Substitutions in a helical minibinder against a RidA family protein

The starting design is a 73-residue minibinder with three helices, two of which lie against its target, a RidA family protein from Actinomadura rubrisoli.

Target sequence: MHPYTPVRRAGDLLFVSGQLGVDDQGELPGDITAETHLAFANLRGQLEQHGAGLSDVVKVTVYLGDLADRAEFDPIYADYFREPRPARTCIEAGALPFGARVEFEAVAYLPG

Starting design: QRMSKREYRRRIARAVDLLMEFRRLARESGSPELAREYRAFFREFLEAARNKDNDELRRLIRRLRRAIRRLKQ

Predicted complex (target, then binder):
């Protein structure tokens, strides 16, 4: 039994727990580029299970293990989140699970 | 061989796209063998990314493309 729900619907909103660039064994590539792409693949997979896509995301909170990685992270992020982009907070975290370089959570708007 | 940061980024993105396509095909098939193949490809990807191994990424992309073609025939 997990201490949290991966995706929780509240009315027209989907709250998606933090996504990491890990496989089901908790292993990481140790590279911000690879971790970012994998985390987006995992986010997309979670959204798709609830009938949503990246274009439905309205808010993202990004946690970086090192803010210096933002320069490599942002171009990838912008390719996944095209205009109009979600509102965003991006901060440095002291530590992330598994020693990850990036984690992000999302809120999607999916009426119906 | 060495590649630019731009080429590395493109190869990583391409490999992830192909991994997700192969995973989808494996899941649709219900084949335990394809599920095992997916996990093996994923481990190769992790190792290539951890080592920044340009040649391994290129080879992995070729093998993934070949595997996907076989599943679509």
């Amino acid at each position: 039994m997990h201490p949290y729900t991966p995706v929780r619907r509240a009315g027209d909103l989907l709250f998606v727990s933090g996504q990491l660039g890990v496989d089901d064994q908790g292993e990481l590539p140790g590279d911000i580029t690879a971790e970012t792409h994998l985390a987006f693949a995992n986010l997309r997979g979670q959204l798709e299970q609830h009938g949503a896509g990246l274009s439905d995301v309205v808010k993202v909170t990004v946690y970086l293990g090192d803010l210096a990685d933002r320069a490599e992270f942002d171009p990838i992020y912008a390719d996944y989140f095209r205009e109009p982009r979600p509102a965003r907070t991006c901060i440095e975290a002291g530590a992330l699970p598994f020693g990850a370089r990036v984690e992000f959570e999302a809120v999607a708007y999916l009426p119906g | 061989q060495r590649m630019s940061k731009r080429e590395y980024r493109r190869r990583i993105a391409r490999a992830v796209d192909l991994l997700m396509e192969f995973r989808r095909l494996a899941r649709e098939s219900g084949s335990p063998e394809l599920a095992r193949e997916y996990r093996a490809f994923f481990r190769e990807f992790l190792e290539a990314a951890r080592n920044k191994d340009n040649d391994e990424l290129r080879r992995l992309i070729r093998r993934l493309r070949r595997a996907i073609r076989r599943l679509k025939q």

The structures and binding effects here are model predictions, and experiments might show something different.

The binder's first helix runs along a target helix, with I12, A13, V16 and M20 covering target T33, A34, H37, L38 and A41. From its second helix, F42 and F45 meet target L38, while L46 and R50 reach the target loop that carries E27, L28 and P29. Binder Y8 and K52 both hold target D31, by a hydrogen bond and a salt bridge respectively. Each mutant is compared with the parent, meaning the best design so far. Substitutions are always in the binder, and target residues are marked as such.

1. F42Y, F45K and A49R together are predicted to weaken binding severely. No reliable pose emerges, so the new contacts are unknown. The parent's two phenylalanines cover target L38, and A49 sits close to target P29 and A34. Two long cations probably suit this nonpolar patch poorly, though no single substitution can be blamed.

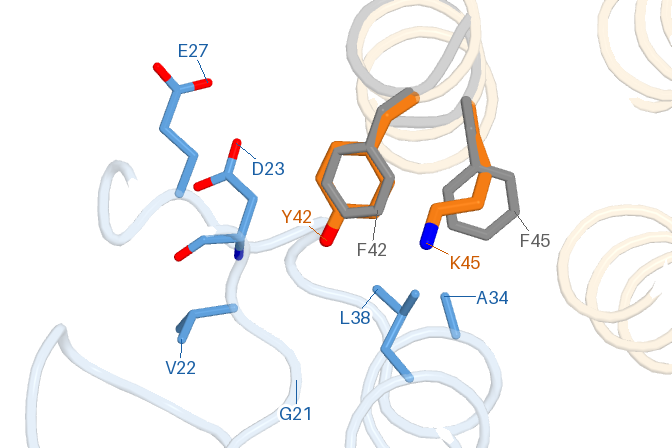
F42Y and F45K overlaid on the parent's pose near target D23, A34 and L38, with old side chains in gray, new ones in orange and target residues in blue. Here and below, any dashes link polar atoms that lie close in one sampled model; the description keeps to bonds found in a majority of the models.

2. F42M is predicted to strengthen binding. The phenylalanine in the second helix touches target D23 and L38, whereas methionine keeps only D23, so the contacts alone do not explain the gain. A flexible, unbranched side chain may settle beside the target loop more easily than a ring. This mutant becomes the parent.

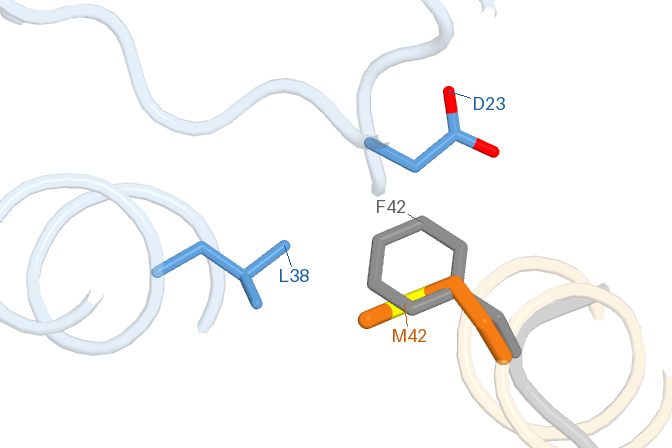
F42M beside target D23 and L38.

3. Combining A13Q with L46F is expected to hurt. Q13 rests on target H37 as alanine does, and F46 extends the leucine's contacts to target L28 and L38. Binder R23 and R27 also pair with target D24, but R50 loses its salt bridge to target E27 and its hydrogen bonds to the loop backbone. The larger ring may gain its contacts at R50's expense.

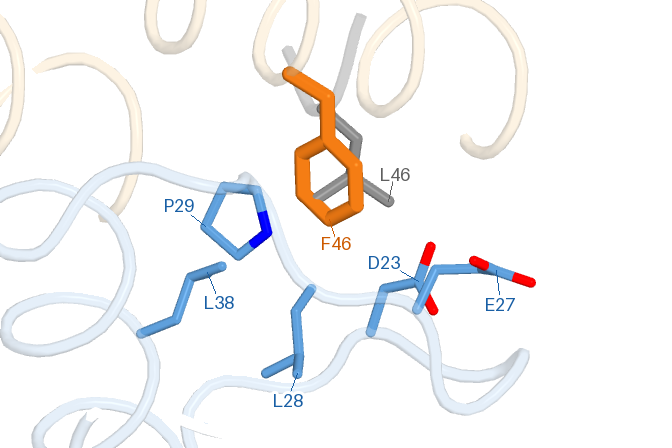
L46F among target D23, E27, L28, P29 and L38.

4. A13G, V16T and M42I are expected to reduce affinity sharply. Glycine all but gives up target H37, while T16 stays against target H37 and L38 and I42 against target D23. F45 leaves target L38, and R50 loses target E27. Glycine is a poor helix former and threonine brings a hydroxyl into a largely nonpolar contact, so either could contribute.

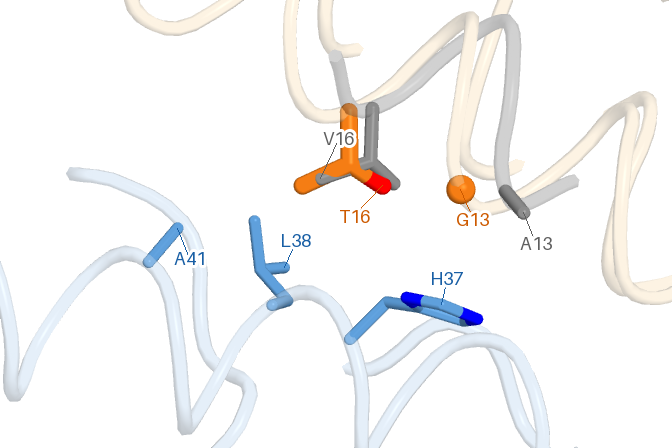
V16T and A13G facing target H37, L38 and A41.

5. With R23K, E56A and R58A, binding is predicted to strengthen. R23 in the first helix only grazes target A41 and N42, and the lysine instead brushes target D24, a suitable partner for a cation. Positions 56 and 58, in the third helix, make no lasting target contact before or after. Such small differences leave the gain unexplained, and all three substitutions are carried forward.

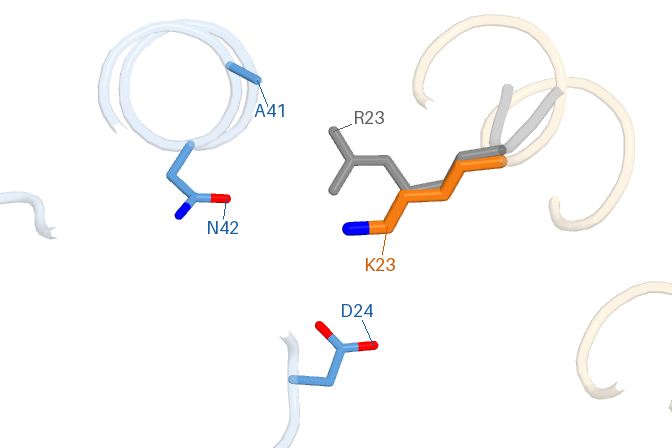
R23K near target D24, A41 and N42.

6. F45G on its own is expected to reduce affinity. The ring lies against target A34 and L38, and glycine makes no stable contact. The likely cost is lost nonpolar packing, perhaps with a less stable second helix.

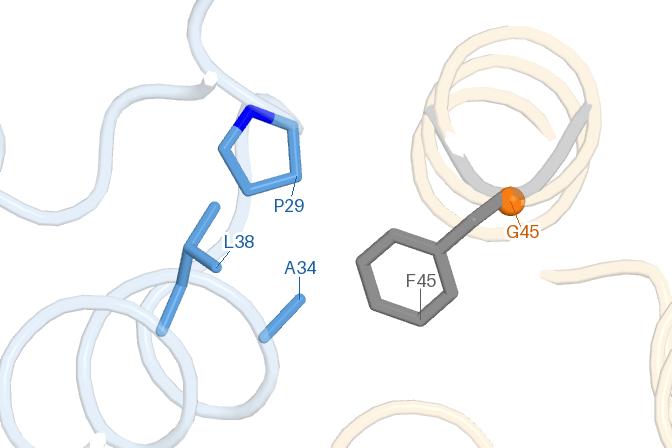
F45G opposite target P29, A34 and L38.

7. The mutant carrying Y8W, I12S and A13L is predicted to weaken binding greatly. W8 keeps the hydrogen bond to target D31, L13 reaches past target H37 to Y80, and R9 gains contacts. Serine at 12, however, touches only target H37, where isoleucine spans target T33, A34 and H37. Losing that central hydrophobic side chain is a plausible cause.

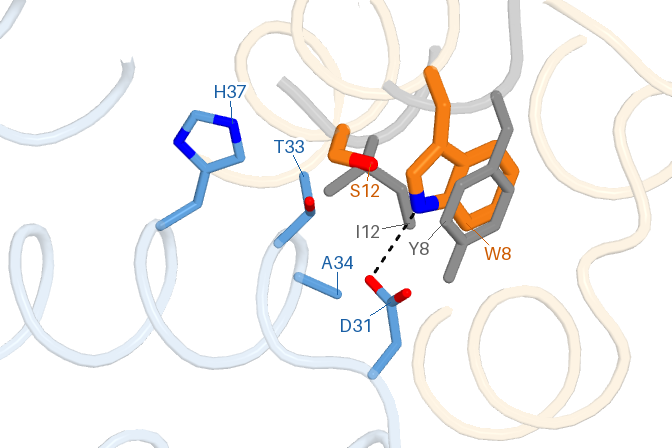
Y8W and I12S along target D31, T33, A34 and H37.

8. R9T, L46F and K52Y are expected to hurt badly. T9 settles on target T33, which arginine only skims, and Y52 gives up the lysine's marginal contact with target D31. F46 again spreads over the target loop and L38, while R50 lets go of target P29 and F45 of target L38. Both mutants with F46 disturb R50, which suggests that the ring crowds this corner.

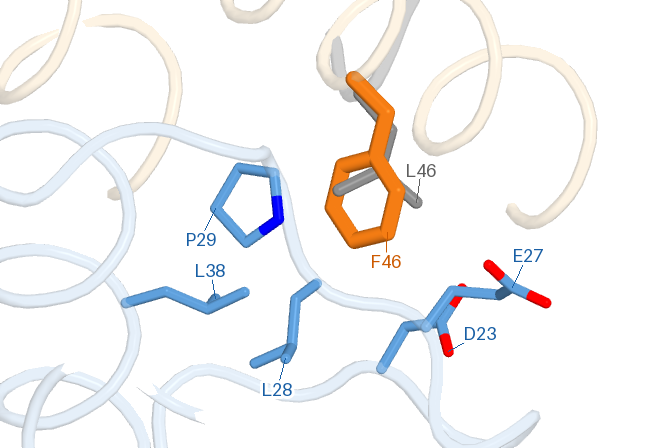
L46F against target D23, E27, L28, P29 and L38.

9. A large loss of affinity is expected from A13R, F45Q and L46M. The mutant cannot be placed on the target with confidence. In the parent these positions cover target H37, target A34 and L38, and target D23 and P29, respectively. Polar side chains at 13 and 45 may spoil the packing of both helices at once.

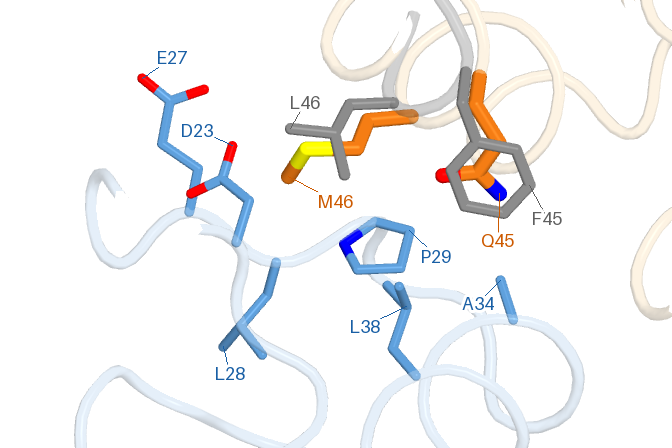
L46M and F45Q with target D23, P29, A34 and L38.

10. K23D, L46R and A49R are predicted to weaken binding drastically, again with no dependable pose. The parent's L46 and A49 both lie on target P29, a nonpolar ring that offers arginine no charge partner. The aspartate at binder position 23 would also face the like charge of target D24.

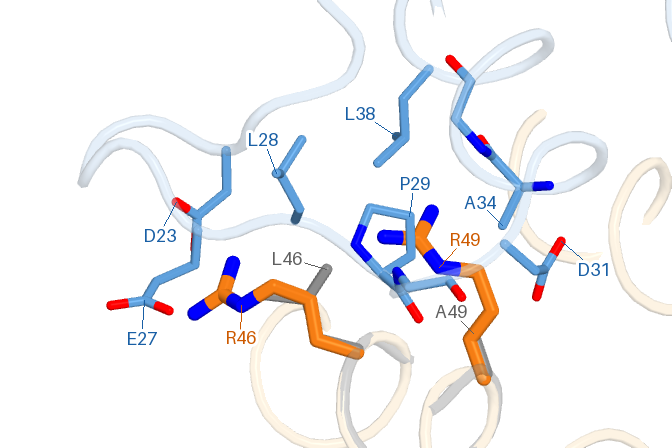
A49R and L46R overlaid on the parent's pose around target D23, P29, D31 and A34.

11. Together, Y8R, A13T and K52D are expected to reduce affinity substantially. R8 replaces the tyrosine's hydrogen bond and packing at target D31 with a salt bridge, and T13 adds a hydrogen bond to target H37. D52 makes no persistent contact and puts a negative charge where lysine approaches target D31. The new polar bonds apparently cannot offset the costs, which may include the lost ring and charge repulsion.

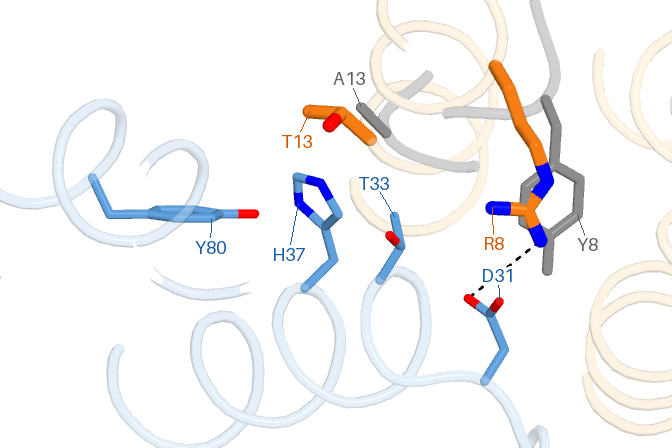
Y8R and A13T near target D31, T33, H37 and Y80.

12. N51K with K72R is predicted to leave binding about the same. Neither position, in the second and third helices respectively, engages the target before or after, which fits the neutral result. The parent stays.

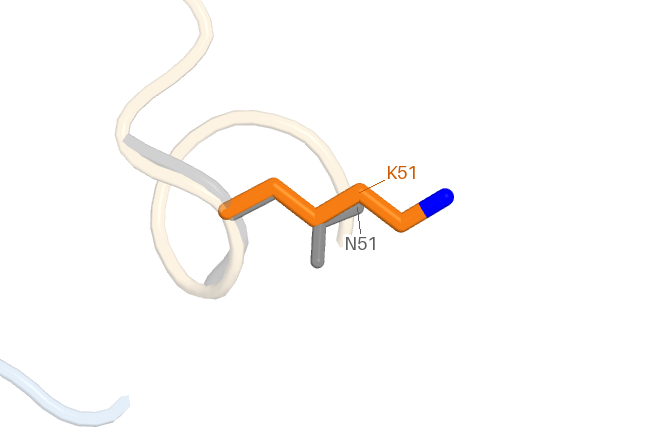
N51K, with no target residue close enough to be drawn.

13. Pairing I12Y with A49I is expected to hurt severely, and no credible pose is found. In the parent, I12 fits against target T33, A34 and H37, and A49 against target P29. Both substitutions add bulk where the proteins already meet, so crowding is a reasonable guess.

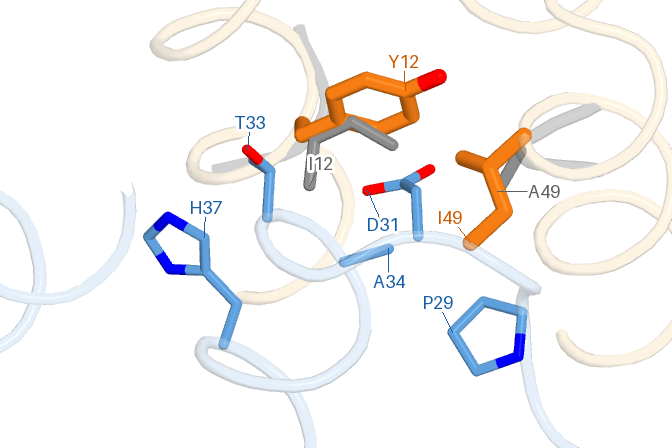
I12Y and A49I overlaid on the parent's pose beside target P29, T33, A34 and H37.

14. I12V and A49R are predicted to weaken binding markedly. The pose is again too uncertain to read. Valine trims just one carbon from the side chain on target T33, A34 and H37, so the arginine near target P29 is the stronger suspect. All four mutants that enlarge A49 lose a defined pose, although each carries other substitutions too.

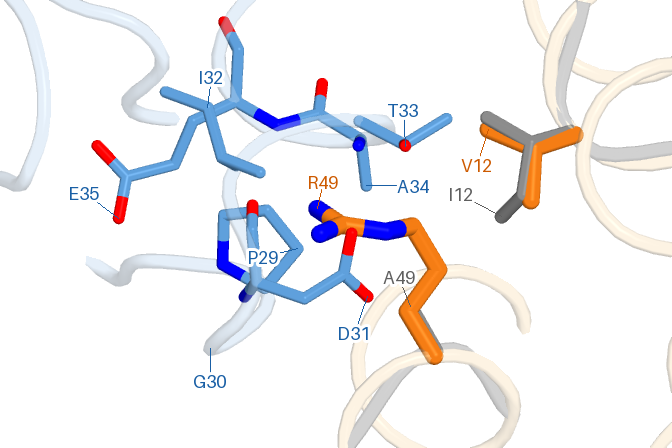
A49R and I12V overlaid on the parent's pose near target P29, D31, T33 and A34.

15. R9N together with K52R is expected to enhance affinity. R9 only skims target T33 and E72, whereas the shorter asparagine lies against target T33 and hydrogen-bonds to target H37. In the binder loop, R52 turns the lysine's by now marginal contact with target D31 into a salt bridge. These bonds seem to outweigh F45's loosened packing on target A34 and L38. Their separate shares are unknown, and both substitutions enter the parent.

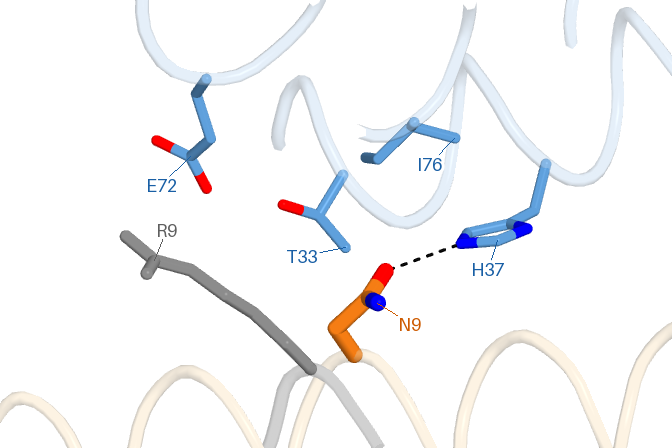
R9N among target T33, H37, E72 and I76.

16. For D17V with F45Y, binding is predicted to weaken considerably. V17 loses the aspartate's faint contact with target R44. Y45 presses on target A34, which the phenylalanine now only grazes, and hydrogen-bonds to its backbone, while L46 gains target E27 and L28. The contacts do not account for the loss, though burying a hydroxyl or removing an acid near target R44 could be costly.

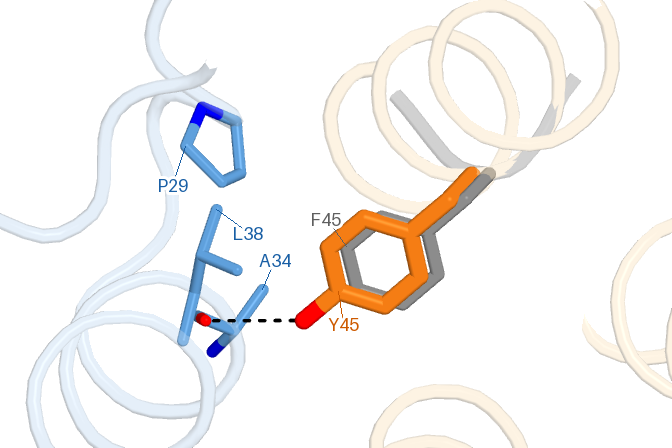
F45Y next to target P29, A34 and L38.

17. I12A, M20F and R50E are expected to reduce affinity steeply. F20 adds target L38 to the methionine's contact with target A41, and D17 pairs with target R44, but A12 scarcely reaches target T33 and H37. E50 forfeits the salt bridge to target E27, the hydrogen bonds to the target L28 and P29 backbone, and the packing on that proline. The mutant probably suffers from losing an anchor on each helix.

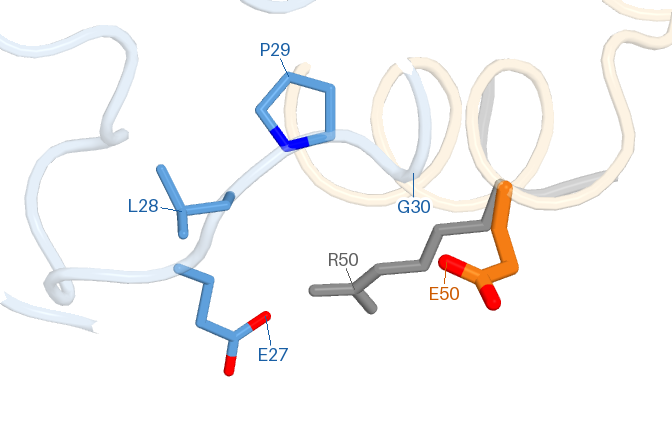
R50E beside target E27, L28, P29 and G30.

18. Y8W alone is predicted to make little difference to binding. Like tyrosine, tryptophan hydrogen-bonds to target D31 and lies on target D31 and T33, and a few added contacts elsewhere bring no clear benefit. Either ring seems to serve, which points to I12S or A13L as the trouble in mutant 7. The parent keeps Y8.

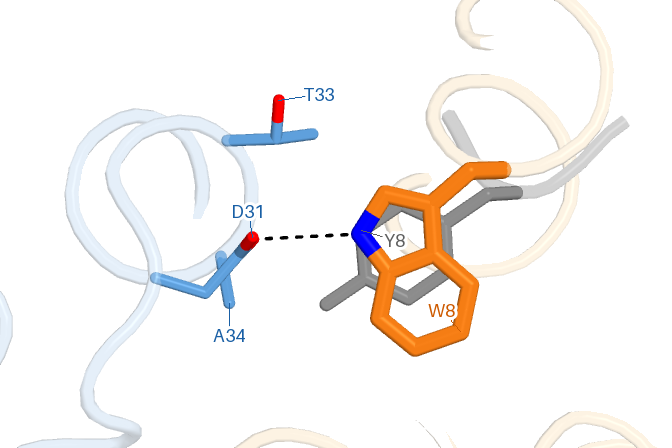
Y8W over target D31, T33 and A34.

The best design is mutant 15, which carries R9N, R23K, F42M, K52R, E56A and R58A. It is predicted to bind far more strongly than the starting design, with a confidently modelled interface in which K23 now forms a salt bridge to target D24.

Final design: QRMSKREYNRRIARAVDLLMEFKRLARESGSPELAREYRAFMREFLEAARNRDNDALARLIRRLRRAIRRLKQ

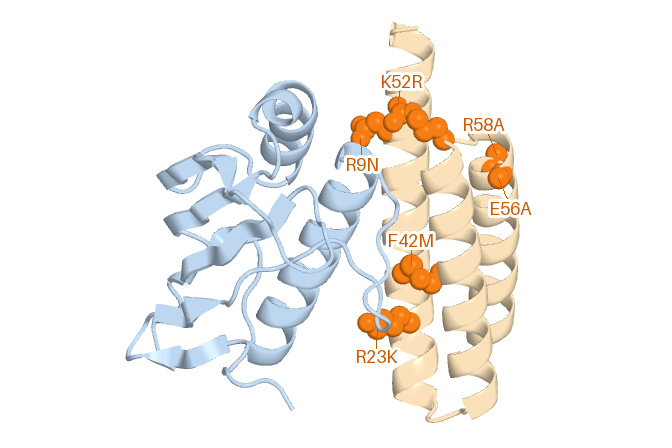
The whole final complex, with the target in pale blue, the binder in pale orange and the side chains that differ from the start as orange spheres.

Against this target, the predictions favor compact nonpolar side chains in the middle of the interface. I12 covers target T33, A34 and H37, flanked by A13 and V16 on target H37 and M20 on target A41. On the second helix, they favor methionine over phenylalanine at 42, beside target D23, with leucine at 46 and alanine at 49 against target P29. F45 is worth keeping, since no mutant that replaces it does as well, even though its final contacts are faint.

Around that center, the predictions favor polar groups matched to the target. These are an aromatic hydrogen-bond donor at 8 and arginine at 52 for target D31, asparagine at 9 for target H37, lysine at 23 for target D24, and arginine at 50 for target E27 and the neighboring backbone. They argue against enlarging 49, changing the size of 12, placing a ring at 46, putting charges on the nonpolar patch, or introducing acids at 23, 50 or 52. Those warnings rest on combined substitutions, so they are firmer as a pattern than for any one residue.